Client: The target is a DUF1877 family protein from Micropruina: MSFAVHFISAETAAAPHPLGDPVADLPDDEGDEDVEELTADEIAAWDGLHPRLVELLPAGAHDVSATPFARQLVHESTGMMVTWAHDDYEASVPFWSENATAELFDTLAAVTEAIEAATGRVGVDEISEARFLDHREQVQDTFAMMAAGFEQAMERQTVLGWLRSKFKR

The starting design is a 74-residue minibinder: SYSRRIIRDLQHPLLSVKKYGIEEALKRILEFVGENPVPKRNARWLIEELKKVYEETGDEQVKEVIKALEEKYG

In silico complex, binder last:
């Protein structure tokens, strides 16, 4: 459970449903069989961008990883991720109550600005389904409510209780 | 793609093991898997990640969750 900003074309961002219905694109039981590798241009863009993203992160440990299919930056204490797959870029944070702060959302805004500048894309978030940078205060408030709701739900169950009541059904 | 969103949403609970402990991480994973369709490829990835957690911790709840996922996704 996490919140994400997706970086999409200005044309797509202006459309009525800019994030679409991701379930409609679900492959059969096996998931995505073929994903495209990052292009040389996408790798170069990441190499130019990710040191700046590291500078924007809060203090503490981070990890940068690479495969032919994706680059990823993870900030360990906040769980903030930047994921860079072929034609599919996003910044995300988990629904943790500790993340529902002005400081984290300032960081996420700065990361979003950097990615918009590097790509010419618009950062559209999953809560507003509109440009994140134009809706930050509303999005932060809703994030806080969702994070608290998830934590409260988790406090009511044990792992075995979850397996019996939710999972095996 | 949907597969990448599934992996993202499962990576975050795995990161929480160090911060919130194993039980909180497992609850978040189970809530996600119980409420969302998860392709078999993503479920196999999750099982392998949880096996690494079990090898490092010996936590019996992790073992029970692995068993349940293997029964559900084969």
């Amino acid at each position: 459970m996490s919140f994400a900003v997706h970086f999409i074309s200005a044309e797509t961002a202006a459309a009525p449903h800019p994030l679409g219905d991701p379930v409609a694109d679900l492959p059969d039981d096996e998931g995505d069989e073929d994903v495209e590798e990052l292009t040389a241009d996408e790798i170069a863009a990441w190499d130019g961008l990710h040191p700046r993203l590291v500078e924007l992160l809060p203090a503490g440990a981070h990890d940068v990883s690479a495969t032919p299919f994706a680059r990823q930056l993870v900030h360990e204490s906040t769980g903030m991720m930047v994921t860079w797959a072929h034609d599919d870029y996003e910044a995300s944070v988990p629904f943790w109550s500790e993340n529902a702060t002005a400081e984290l959302f300032d960081t996420l805004a700065a990361v979003t600005e950097a990615i918009e500048a590097a790509t010419g894309r618009v950062g559209v978030d999953e809560i507003s389904e509109a440009r994140f940078l134009d809706h930050r205060e509303q999005v932060q408030d809703t994030f806080a409510m969702m994070a608290a709701g998830f934590e409260q739900a988790m406090e009511r169950q044990t792992v075995l209780g979850w397996l019996r009541s939710k999972f095996k059904r | 793609s949907y597969s990448r969103r599934i992996i993202r949403d499962l990576q975050h609970p795995l990161l929480s093991v160090k911060k919130y402990g194993i039980e909180e991480a497992l609850k978040r994973i189970l809530e996600f898997v119980g409420e969302n369709p998860v392709p078999k490829r993503n479920a196999r990835w999750l099982i392998e990640e949880l096996k690494k957690v079990y090898e490092e911790t010996g936590d019996e709840q992790v073992k029970e969750v692995i068993k349940a996922l293997e029964e559900k996704y084969g």

Where do they meet?

Consultant: The binder's first helix crosses the target's strands and the loops bearing Met1 and Trp96. Its second and fourth helices meet a hydrophobic stretch from target Met154 to Phe167, while its third lies beside an acidic loop. Every structure and outcome here is computed, not measured.

Client: How does a candidate with glutamate in place of Arg44 compare with the start?

Consultant: Its predicted affinity matches closely. Neither side chain makes steady target contact from this third-helix position, which may explain why reversing the charge is tolerated. The start remains the current lead.

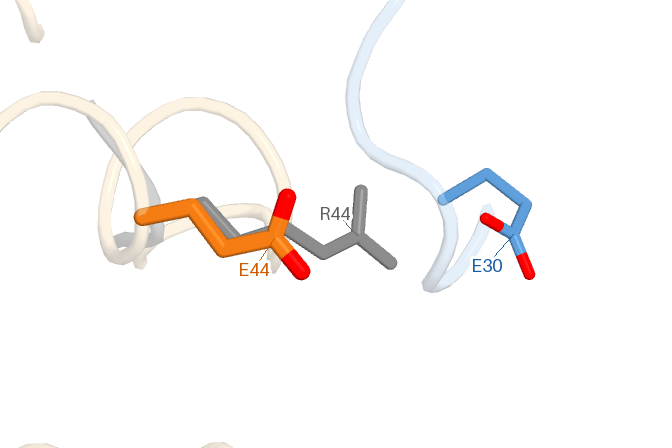
Glutamate (orange) in place of Arg44 (gray), with target Glu30 (blue). Each close-up shows one of several predicted models, with close polar atoms joined by dashes; the discussion ignores those that don't recur across predictions.

Client: Would isoleucine in place of Lys72 bind better or worse?

Consultant: Worse, by prediction. Lys72, in the fourth helix, rests against target Phe167. The candidate has no reliable modelled placement, so the cause is uncertain.

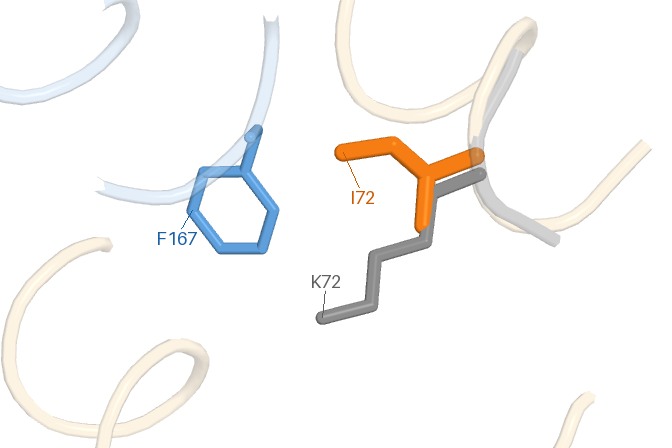
Isoleucine in place of Lys72, with target Phe167.

Client: Explain what leucine in place of Arg8 does.

Consultant: It impairs predicted binding. This first-helix arginine forms salt bridges with target Glu90 and Glu126 and a hydrogen bond with target Ser2. Leucine can supply neither interaction, a plausible cause, though how this candidate sits is unclear.

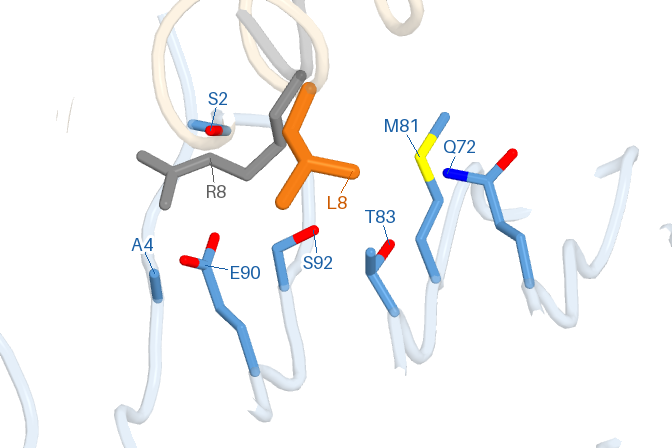
Leucine in place of Arg8, with target Ser2, Glu90 and Ser92.

Client: How would binding shift with aspartate in place of Arg4 and tryptophan in place of Glu24?

Consultant: It is predicted to weaken. Position 4, in the first helix, loses its salt bridge to target Asp88, which aspartate might repel. Position 24, in the second, trades target Met154 for Trp96. Neither mutation can be blamed separately.

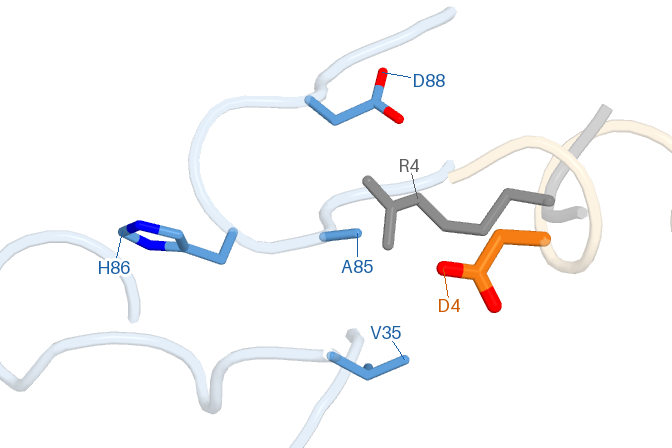
Aspartate in place of Arg4, with target Ala85 and Asp88.

Client: Does affinity improve with glutamate in place of Asp9 and phenylalanine in place of Leu69?

Consultant: Yes, computed affinity improves, and both enter the current lead. The longer Glu9, in the first helix, still hydrogen-bonds to target Met1 and Ser2 and now nestles against both. Phe69, in the fourth, keeps leucine's contact with target Phe167, possibly benefiting from aromatic pairing. Either mutation could be responsible.

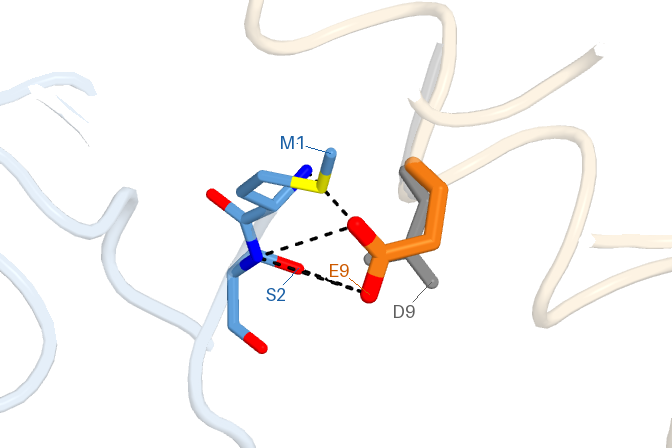
Glutamate in place of Asp9, with target Met1 and Ser2.

Client: Can I order serine in place of Lys27 without losing binding?

Consultant: No, predicted binding drops sharply. From the second helix, Lys27 hydrogen-bonds to the backbone of target Met154 and Gln157. Serine only grazes Gln157 and seems too short to replace those bonds.

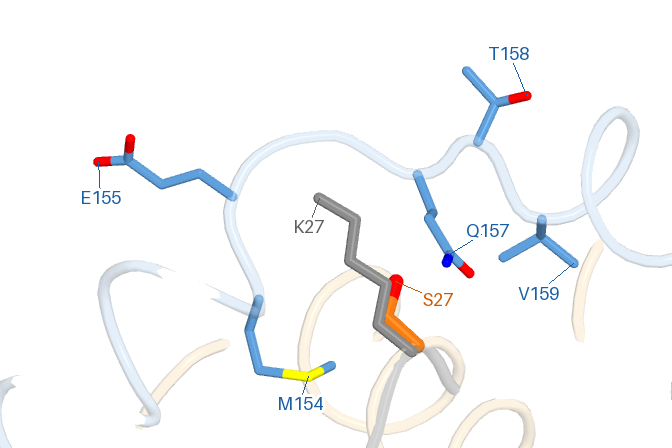
Serine in place of Lys27, with target Met154 and Gln157.

Client: How does tyrosine in place of Glu31 compare with the current lead?

Consultant: It does better in the predictions and is carried forward. This second-helix position keeps target Met1 and Met154 and adds Phe150 and Trp162. An aromatic ring probably suits those nonpolar neighbours better than a carboxylate.

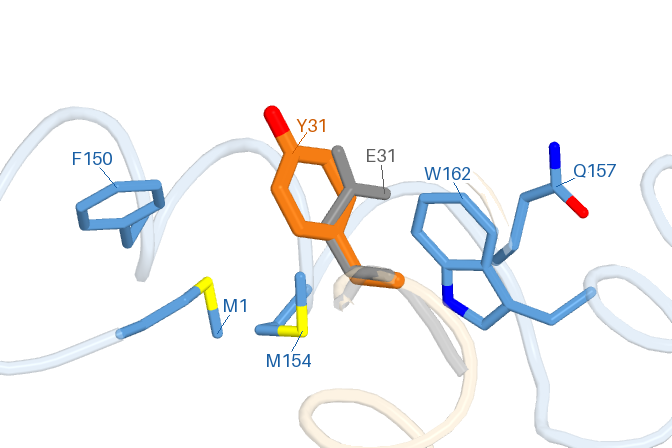
Tyrosine in place of Glu31, with target Met1, Phe150, Met154 and Trp162.

Client: Would arginine in place of Glu24 bind better or worse?

Consultant: Neither; modelled binding is about the same, so Glu24 stays. Arginine exchanges contact with target Met154 for salt bridges to Glu98 and Glu151. Meanwhile, binder His12 loses target Ser92 and Val93, perhaps offsetting the gain.

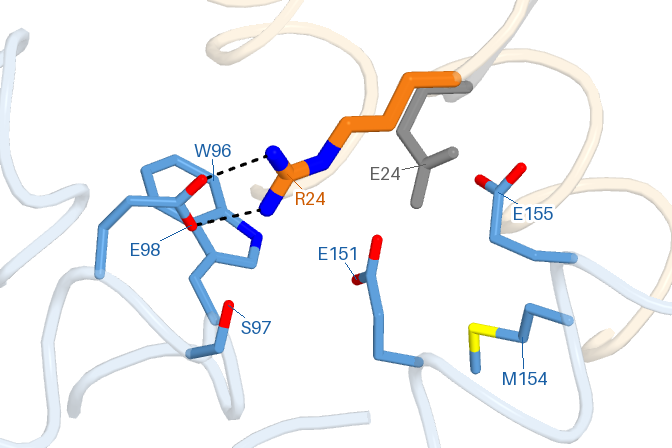
Arginine in place of Glu24, with target Glu98, Glu151 and Met154.

Client: What does glutamate in place of His12 do?

Consultant: It is expected to impair binding. His12, in the first helix, sits among target Ser2, Met81, Val93 and Pro94, hydrogen-bonding to Ser92 and the Gly79 backbone. Glutamate keeps only Pro94, though it adds a hydrogen bond to target Trp96. The pocket appears to prefer a polar ring to a negative charge.

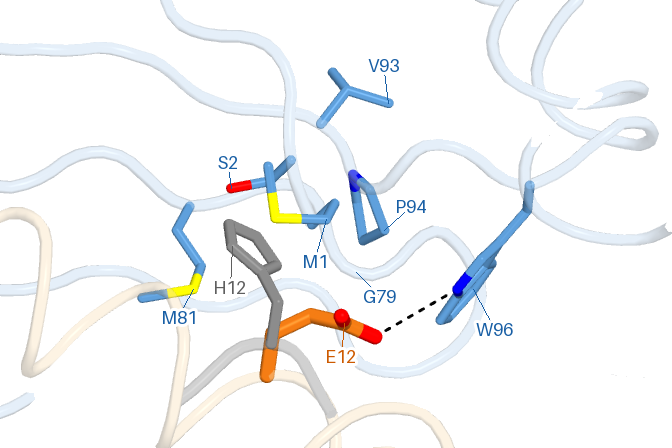
Glutamate in place of His12, with target Gly79, Met81, Pro94 and Trp96.

Client: How would binding shift with arginine in place of Lys72?

Consultant: Probably not at all, the predictions suggest, so lysine stays. Arginine preserves the contact with target Phe167. Given isoleucine's result, this position may favor a long, flexible, positive side chain.

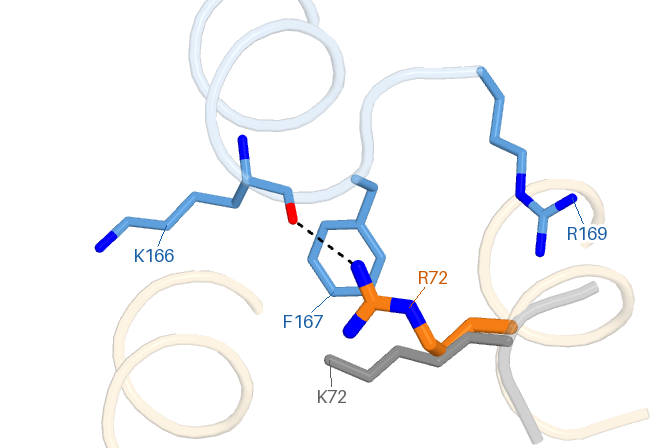
Arginine in place of Lys72, with target Lys166, Phe167 and Arg169.

Client: Does phenylalanine in place of Leu30 improve affinity?

Consultant: No, predicted affinity drops. Both side chains reach target Val159, Trp162, Leu163 and Phe167 from the second helix, so those contacts don't explain it. The larger ring may displace the helix, since binder Glu24 loses target Met154 and binder Lys27 loses target Thr158.

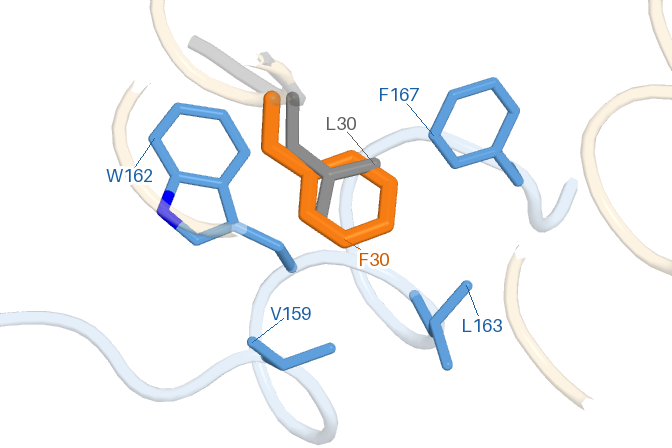
Phenylalanine in place of Leu30, with target Val159, Trp162, Leu163 and Phe167.

Client: Can I order histidine in place of Arg41 without risking binding?

Consultant: Yes, binding is expected to hold steady, though the current lead keeps arginine. Both residues merely brush the target's acidic loop around Asp32 from the third helix, so little seems at stake.

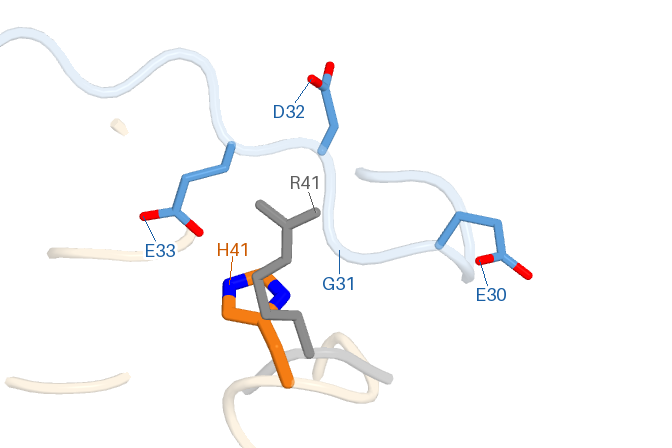
Histidine in place of Arg41, with target Glu30, Gly31, Asp32 and Glu33.

Client: How does alanine in place of Pro39 compare with the current lead?

Consultant: Its computed affinity falls short. In this binder loop, proline only skims target Pro27 and Asp28, and alanine skims Asp29, so the contacts explain little. Proline's rigidity may help shape the turn into the third helix.

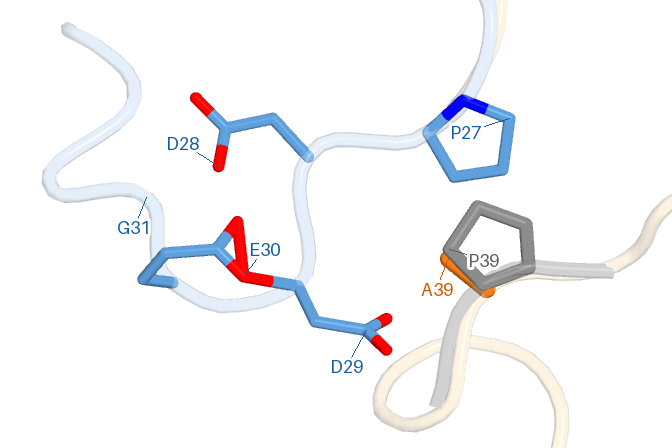
Alanine in place of Pro39, with target Pro27, Asp28 and Asp29.

Client: Would arginine in place of Lys40, with lysine in place of Arg41, bind better or worse?

Consultant: About the same, by prediction, and neither is kept. Both residues gain backbone hydrogen bonds to target Asp29, and Arg40 adds a salt bridge to it. Competition from water may leave such loop contacts with little net benefit.

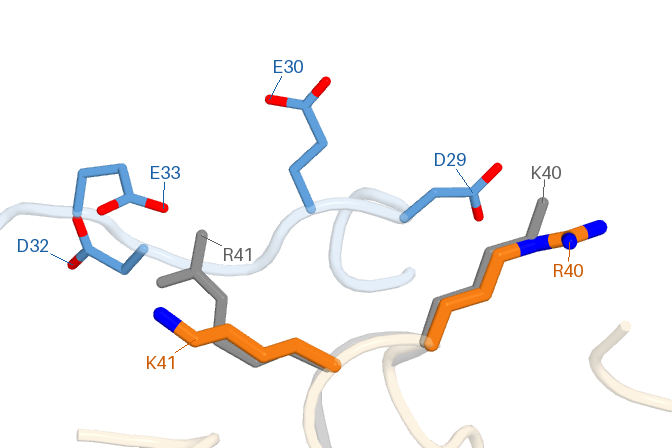
Arginine in place of Lys40 and lysine in place of Arg41, with target Asp29, Glu30, Asp32 and Glu33.

Client: Explain what glycine in place of Leu26 does.

Consultant: It severely impairs modelled binding. Leu26 lies against target Val159, which glycine hardly reaches, and neighbouring Lys27 loses its hydrogen bond to target Gln157 and its contact with Trp162. Glycine may also loosen the second helix.

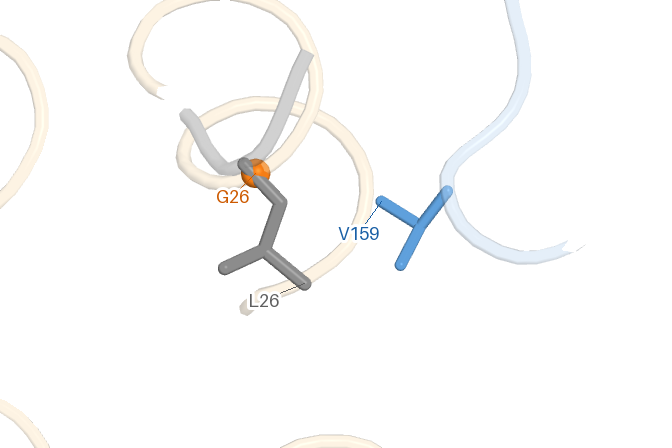
Glycine in place of Leu26, with target Val159.

Client: How would binding shift with asparagine in place of Pro13?

Consultant: It is predicted to strengthen, making this the current lead. Proline has no lasting target contact, whereas asparagine hydrogen-bonds to the backbone of target Met1. Nearby, binder Leu15 gains target Trp96, and binder His12 switches a hydrogen bond from target Ser92 to Ser2. Removing proline may also relieve strain in the first helix.

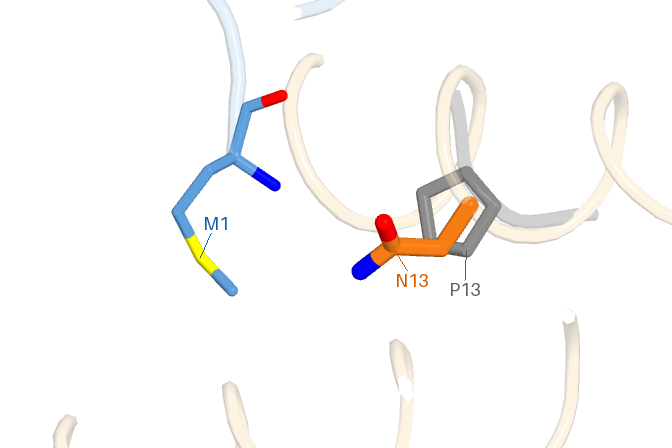
Asparagine in place of Pro13, with target Met1.

Client: Which design is best overall?

Consultant: The one carrying Glu9, Asn13, Tyr31 and Phe69, predicted to bind far better than the start: SYSRRIIRELQHNLLSVKKYGIEEALKRILYFVGENPVPKRNARWLIEELKKVYEETGDEQVKEVIKAFEEKYG

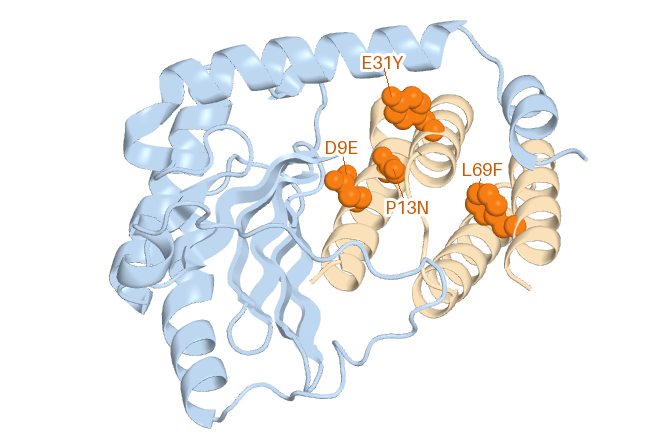
The final complex, with the target pale blue, the binder pale orange and the changed side chains as orange spheres.

Client: What does this target want from a binder?

Consultant: Along the first helix, the predictions favor specific polar partners: Arg8 for target Glu90 and Glu126, histidine in the pocket at position 12, and asparagine at 13 for the target's Met1 backbone. Along the second, they favor leucines at 26 and 30 and an aromatic residue at 31 against the hydrophobic stretch, with long Lys27 reaching the target backbone. Binder Arg4, Glu9 and Phe69 look useful, but that evidence comes only from paired mutations.

They also favor keeping proline at binder position 39 and lysine or arginine at 72. Above all, avoid cutting back the side chains at 26 and 27; an acid at 12 or a bulky ring at 30 also costs predicted affinity. Extra salt bridges from 24 or 40 bring no computed gain, so judge a new contact by its surroundings and by what it displaces.